# Mutating a nanobody against an antibiotic biosynthesis monooxygenase

The target is an antibiotic biosynthesis monooxygenase from Actinomycetota.

Target sequence: MSGRIMFATMKTQPGKRAALVEAFAQMFESAAGEDGTLAYVLVEADDDPDTLYMWEHYTDQAAMDTHMASDALAALHGALGEYLADGGAVTGTIVRSI

Starting nanobody, numbered sequentially along the chain: QVQLQESGGGTVQPGGSLKLSCSAAPELASGIYLWGWFRQAPGQEREFVAGIRVADGTPYYADSVKGRFTISRDNAMNAVYLQMNSVKAEDTAVYYCAAFVIRRRGSTMSWRWYWGQGTQVTVSS

Predicted complex (target, then binder):
Amino acid sequence: MSGRIMFATMKTQPGKRAALVEAFAQMFESAAGEDGTLAYVLVEADDDPDTLYMWEHYTDQAAMDTHMASDALAALHGALGEYLADGGAVTGTIVRSI
Amino acid sequence: QVQLQESGGGTVQPGGSLKLSCSAAPELASGIYLWGWFRQAPGQEREFVAGIRVADGTPYYADSVKGRFTISRDNAMNAVYLQMNSVKAEDTAVYYCAAFVIRRRGSTMSWRWYWGQGTQVTVSS
Repeated sequence: MSGRIMFATMKTQPGKRAALVEAFAQMFESAAGEDGTLAYVLVEADDDPDTLYMWEHYTDQAAMDTHMASDALAALHGALGEYLADGGAVTGTIVRSI
Repeated sequence: QVQLQESGGGTVQPGGSLKLSCSAAPELASGIYLWGWFRQAPGQEREFVAGIRVADGTPYYADSVKGRFTISRDNAMNAVYLQMNSVKAEDTAVYYCAAFVIRRRGSTMSWRWYWGQGTQVTVSS
């Protein structure tokens, strides 16, 4: 399989977006050390002060599974309730890129 | 749909005690990361009361209830409890059981708060 992608939308509790961005700091440090994580991108939505997007690119499913099993992600998930009201993610396989 | 079911609300005198309970369907319980209670008095914003981090059992309390309320969890019963002691008139509110749940279903994942229907607590002199 070529690369694997995850797209996420996170709806924060009112006024909590900047705090959630800061809470991701340790996850980004951990992801930077993951050889199979090719991109890890956190995006503030332009039109909604309580929305973040996440774009993640992995070499393959095993790389995605390694990231999903990391201690840093488990710690982040344990804290997300302080910041999030709602969210979701979908995954897919790259079929074409340049 | 999975759900949270509260019980134990009612009328209590100032200085008295009341115990709230909340049960979760098994499917919901396996994904709960934070589980606890919020409350809302008429004309006010919903506010946090107490919660428990499921991974290690750590309890958290709002300053306004610390020392008077105790949160606990029963793993076997998939339930969380709020013991309310030394209640005050300001504790009068609808109390909501709430859980932050992370779920994975095939190629999708979700992070969201689930809420009970609420149970009324009235502190009357």

All structures and outcomes here are computed predictions, not measurements.

## CDR3 and the target's strand

Mutating the binder's serine 107 to tyrosine is predicted to leave affinity as it is. Ser107, in CDR3, hydrogen-bonds to the target's Thr91 both backbone to backbone and through a further bond. Tyrosine loses the latter but keeps the backbone pairing, which seems to matter more, while the binder's Thr108 gains contact with the target's Val90. The starting design remains the current lead.

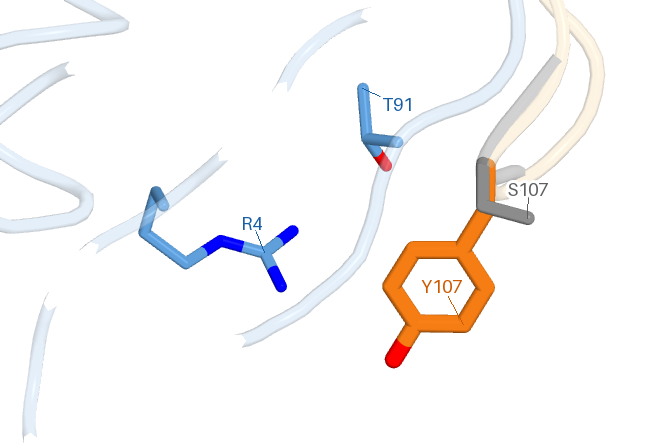
Serine 107 to tyrosine beside the target's Arg4 and Thr91, with the old side chain gray, the new one orange and target residues blue. Here and below, any dashes link polar atoms that lie close in one sampled model; the text goes by what most predictions agree on, which may be fewer bonds.

Changing tryptophan 113 to valine probably makes a worse binder. This CDR3 tryptophan lies against the target's Gly81 and hydrogen-bonds to the backbone of Gly81 and Leu84. The mutant cannot be placed reliably, but valine lacks both the broad ring and its NH donor, which may explain the loss.

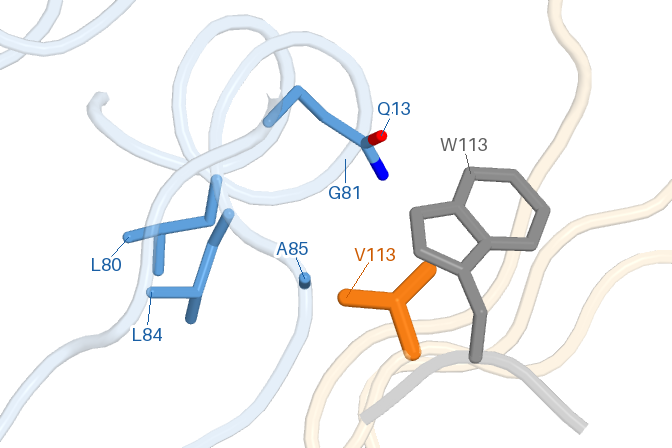
Tryptophan 113 to valine, with the target's Gln13, Leu80, Gly81, Leu84 and Ala85.

The tryptophan 111 to arginine mutant should bind less avidly than the current lead. The binder's Trp111 pairs its backbone with the target's Gly87 and packs against Ala8, Leu80, Leu84, Gly87, Gly88 and Ala89. Arginine yields no dependable model, and its charge is presumably unwelcome on so nonpolar a surface.

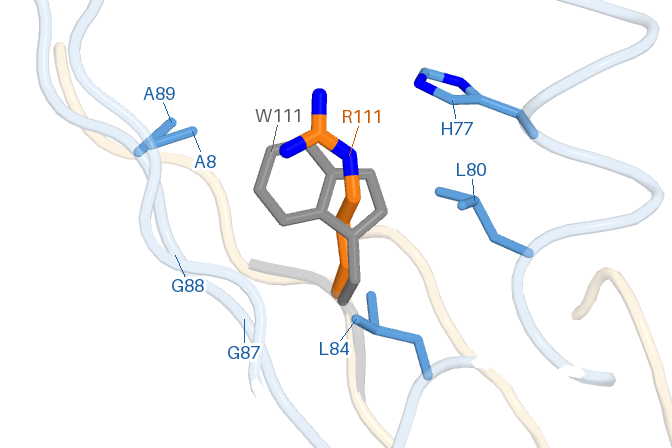
Tryptophan 111 to arginine, with the target's Ala8, His77, Leu80, Leu84 and Gly87 to Ala89.

## Around the target's His77 and along CDR3

Mutating tyrosine 33 to tryptophan is expected to weaken binding. Tyr33, in CDR1, rests on His77 and Gly78 of a target helix. The mutant's position is uncertain, so its contacts cannot say why another aromatic ring fails to substitute.

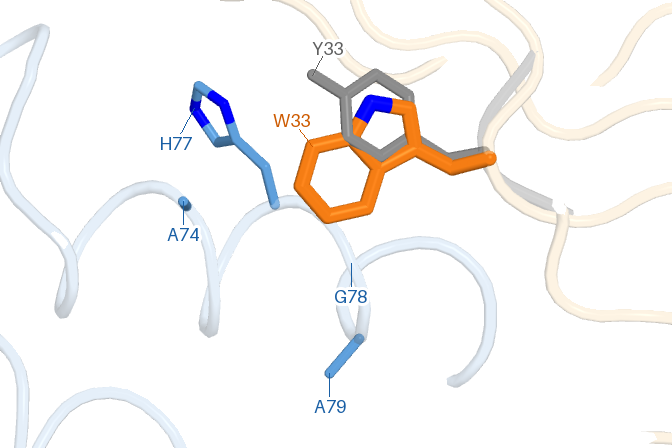
Tyrosine 33 to tryptophan, laid onto the earlier design's pose, with the target's Ala74, His77, Gly78 and Ala79.

With threonine 108 changed to alanine, the binder's predicted hold on the target is unchanged. Both side chains only graze the target's Ala89 and Val90, so threonine's hydroxyl and branching appear to contribute little at this CDR3 position.

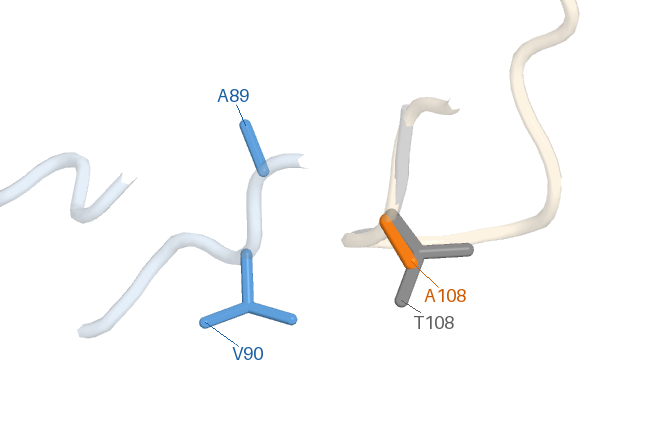
Threonine 108 to alanine, with the target's Ala89 and Val90.

If isoleucine 102 is mutated to glutamine, binding is predicted to weaken. Ile102, in CDR3, packs against the target's His77. No trustworthy pose emerges for the mutant, though a flexible, polar amide plausibly covers the histidine ring less well than a branched hydrocarbon.

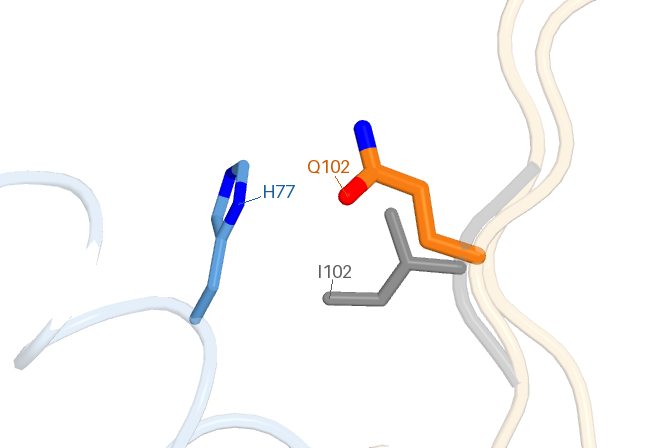
Isoleucine 102 to glutamine, with the target's His77.

Mutating tryptophan 111 to lysine lowers the predicted affinity. As with arginine, the complex is poorly defined. Both results suggest that the patch around the target's Leu84 and Gly88 cannot repay the cost of stripping water from a positive charge.

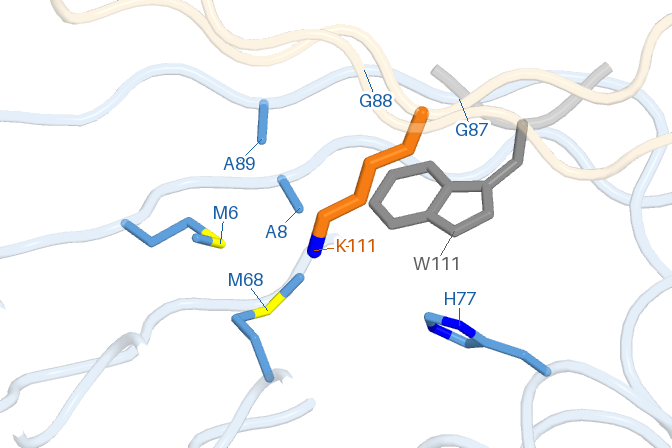
Tryptophan 111 to lysine, with the target's Met6, Ala8, Met68, His77 and Gly87 to Ala89.

Threonine 108 to serine is probably a neutral change. The mutant's pose is too uncertain to interpret, but the outcome agrees with the alanine result: a side chain that only brushes the target's Ala89 and Val90 can apparently be trimmed at little cost.

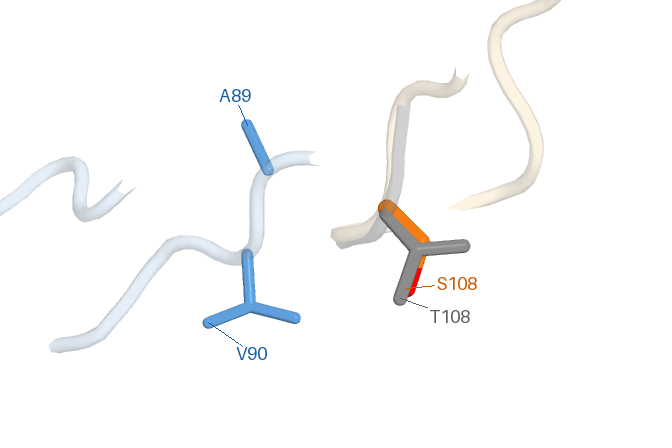
Threonine 108 to serine, with the target's Ala89 and Val90.

The tyrosine 33 to phenylalanine mutant should bind less avidly than the current lead. It removes only the hydroxyl from the ring lying on the target's His77 and Gly78. That hydroxyl has no evident partner on the target and the mutant has no reliable pose, so the loss goes unexplained. The current lead is still the starting design.

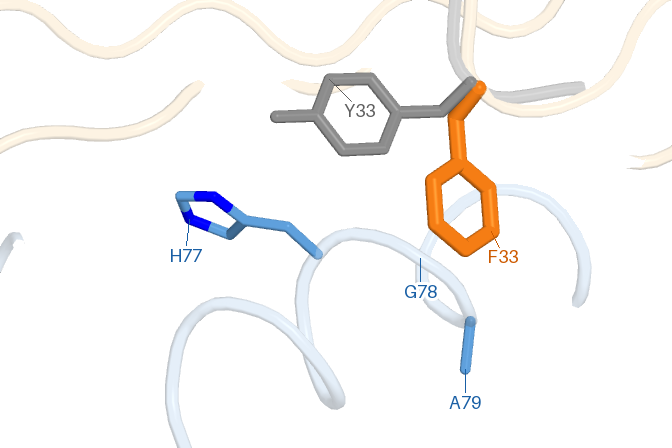
Tyrosine 33 to phenylalanine, laid onto the earlier design's pose, with the target's His77, Gly78 and Ala79.

## The target's helix and the strand beyond it

Mutating tyrosine 60 to isoleucine is expected to improve binding. Tyr60, in CDR2, makes no consistent contact with the target, whereas isoleucine packs against the target's Glu82. The binder's Arg53 also gains a salt bridge to that glutamate, perhaps because the smaller side chain lets CDR2 settle closer to the helix. This mutant becomes the current lead.

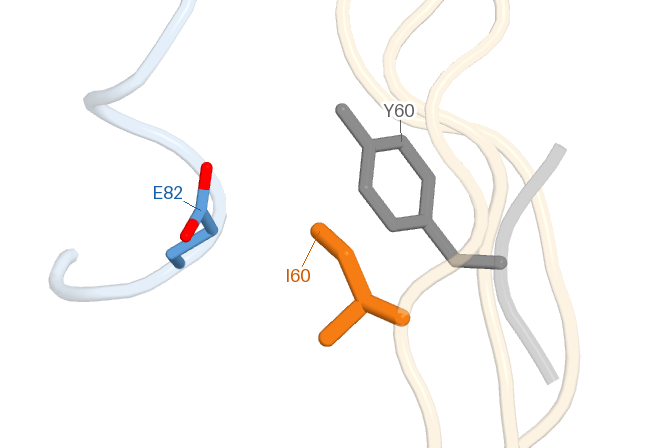
Tyrosine 60 to isoleucine, with the target's Glu82.

With tyrosine 33 changed to arginine, the modelled hold on the target stays about the same. Arginine only skims the target's His77 and Gly78, and the binder's Ile60 loses its packing on Glu82. The contacts do not explain why arginine is tolerated when tryptophan and phenylalanine are not, although those were tried before Ile60 was present. The mutation is not kept.

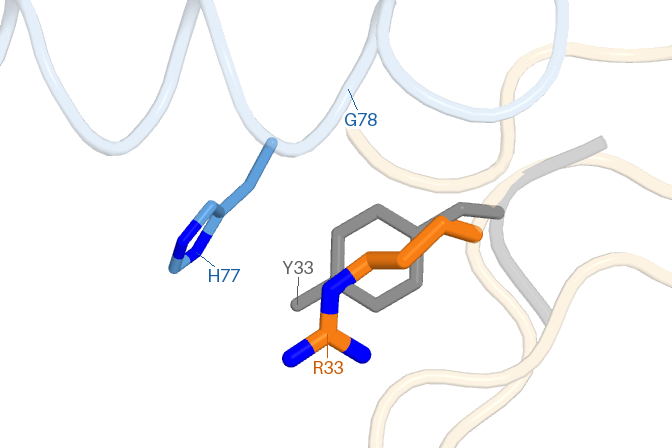
Tyrosine 33 to arginine, with the target's His77 and Gly78.

If tryptophan 113 is mutated to valine in the current lead, binding is predicted to weaken greatly. Here the tryptophan packs on the target's Gly81 and Ala85 and hydrogen-bonds to the backbone of Leu84. Valine again leaves the binder's placement unresolved. Glycine and alanine expose a flat surface that a large ring can cover and a short, branched side chain probably cannot.

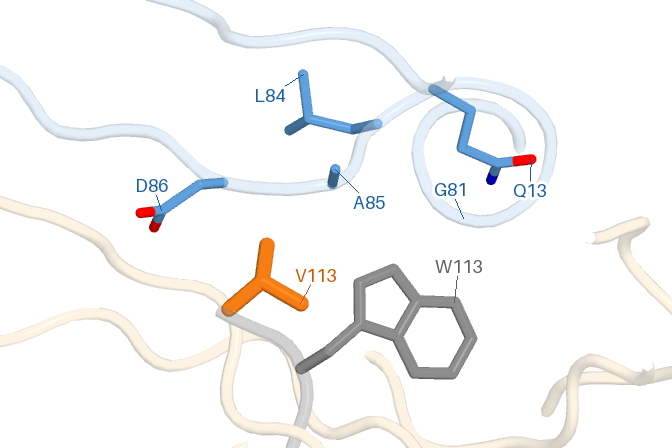
Tryptophan 113 to valine, with the target's Gln13, Gly81, Leu84, Ala85 and Asp86.

Mutating methionine 109 to leucine leaves the predicted affinity as it is. This CDR3 residue trades packing on the target's Met68 for packing on Ala89, and keeps its backbone hydrogen bond to Ala89. One hydrophobic contact seems to be worth about as much as the other, and Met109 stays.

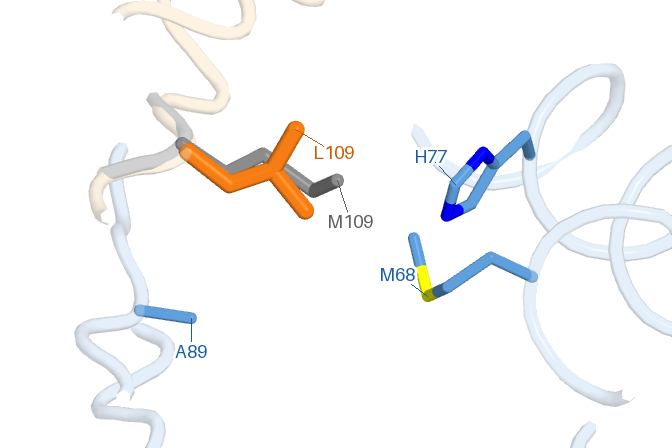
Methionine 109 to leucine, with the target's Met68, His77 and Ala89.

## CDR1, the framework and CDR3

Changing leucine 34 to phenylalanine probably makes a better binder. Leu34, in CDR1, packs on the target's Gly81 and Glu82, but phenylalanine sits against His77, and the whole binder shifts. Its framework residue Phe38 now covers the target's Gly78, Gly81 and Glu82. In exchange, the binder's Arg53 and Ile60 let go of Glu82, and Phe100 leaves the target's Leu80. The benefit may therefore come from reseating the binder, with aromatic rings along the helix, as much as from the new ring itself. The current lead now carries Ile60 and Phe34.

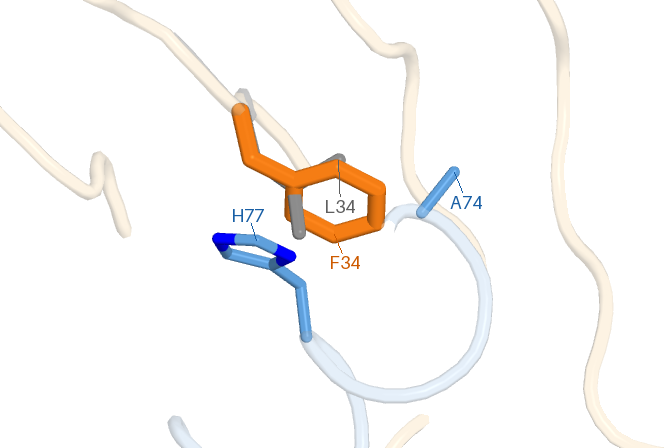
Leucine 34 to phenylalanine, with the old binder laid onto the new pose and the target's Ala74 and His77 drawn.

The tryptophan 111 to phenylalanine mutant should bind far more avidly than the current lead. Phenylalanine keeps the backbone bond to the target's Gly87 and the packing on Gly87 and Gly88, while exchanging Ala8 and Ala89 for Met10, Leu84 and Asp86. Nearby binder residues engage too: Phe100 packs on Leu84, Arg112 packs on Asp86, and Trp113 pairs its backbone with Ala85. The binder's Arg46 loses a hydrogen bond to the backbone of Gly81, and Arg53 loses a salt bridge to Asp71.

Unlike arginine and lysine, phenylalanine keeps the site nonpolar, and its smaller ring seems to let CDR3 fit more closely. This mutant becomes the current lead.

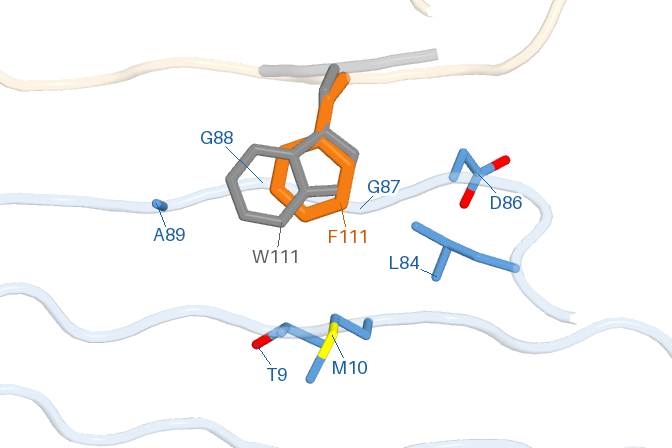
Tryptophan 111 to phenylalanine, with the target's Thr9, Met10, Leu84 and Asp86 to Ala89.

Mutating methionine 109 to tyrosine is expected to leave binding as it is. Tyrosine keeps the backbone bond and packing with the target's Ala89 and reaches Thr91 as well, but the binder's Ser107 loses a hydrogen bond to Thr91. Gain and loss may cancel, and the mutation is not kept.

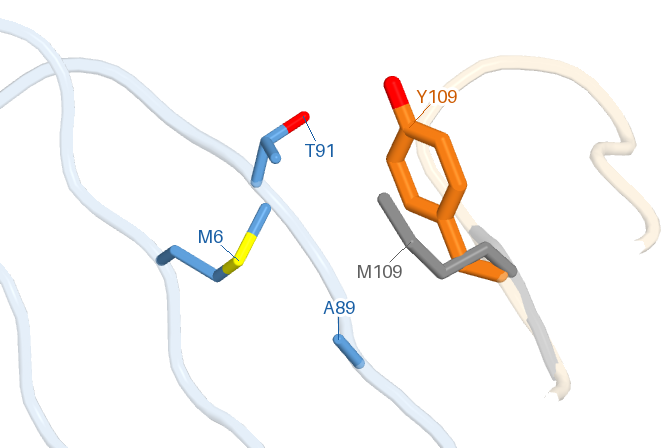
Methionine 109 to tyrosine, with the target's Met6, Ala89 and Thr91.

## The whole interface

The best design combines leucine 34 to phenylalanine, tyrosine 60 to isoleucine and tryptophan 111 to phenylalanine. It is predicted to bind far better than the starting nanobody, and its interface is modelled with confidence.

Final sequence: QVQLQESGGGTVQPGGSLKLSCSAAPELASGIYFWGWFRQAPGQEREFVAGIRVADGTPIYADSVKGRFTISRDNAMNAVYLQMNSVKAEDTAVYYCAAFVIRRRGSTMSFRWYWGQGTQVTVSS

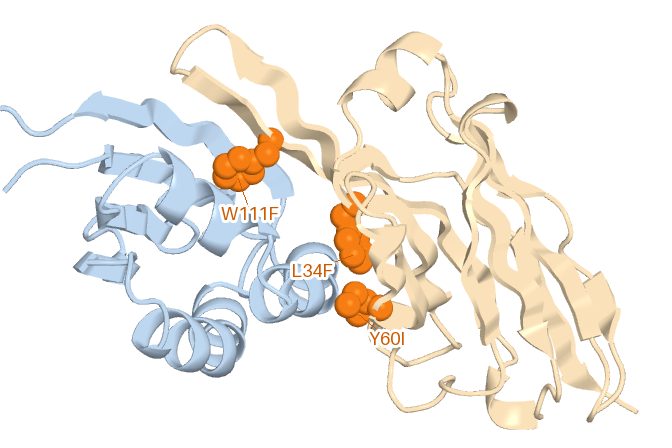
The final complex, with the target pale blue, the binder pale orange and the side chains that differ from the start as orange spheres.

The predictions favor a binder whose CDR3 runs along the target's strand, with the backbones of positions 107, 109, 111 and 113 bonded to Thr91, Ala89, Gly87 and Ala85, respectively. Side chains at 107, 108 and 109 tolerate the changes tried. Position 111 does best with phenylalanine, against the target's Met10 and Leu84. Position 113 favors tryptophan, which covers Leu80, Gly81 and Leu84 and hydrogen-bonds to the backbone of Leu80.

On the target's helix, the predictions favor largely nonpolar cover. The binder's Tyr33, Phe34 and Phe100 gather around His77, Ile60 ends up against Ala74 and Ala75, and the framework's Phe38, Phe48 and Trp115 line the stretch from Gly78 to Glu82. Individual salt bridges look less important, since those from Arg53 are lost as predicted binding improves.

The substitutions to avoid, by these predictions, are a positive charge at 111, valine at 113, glutamine at 102, and tryptophan or phenylalanine at 33.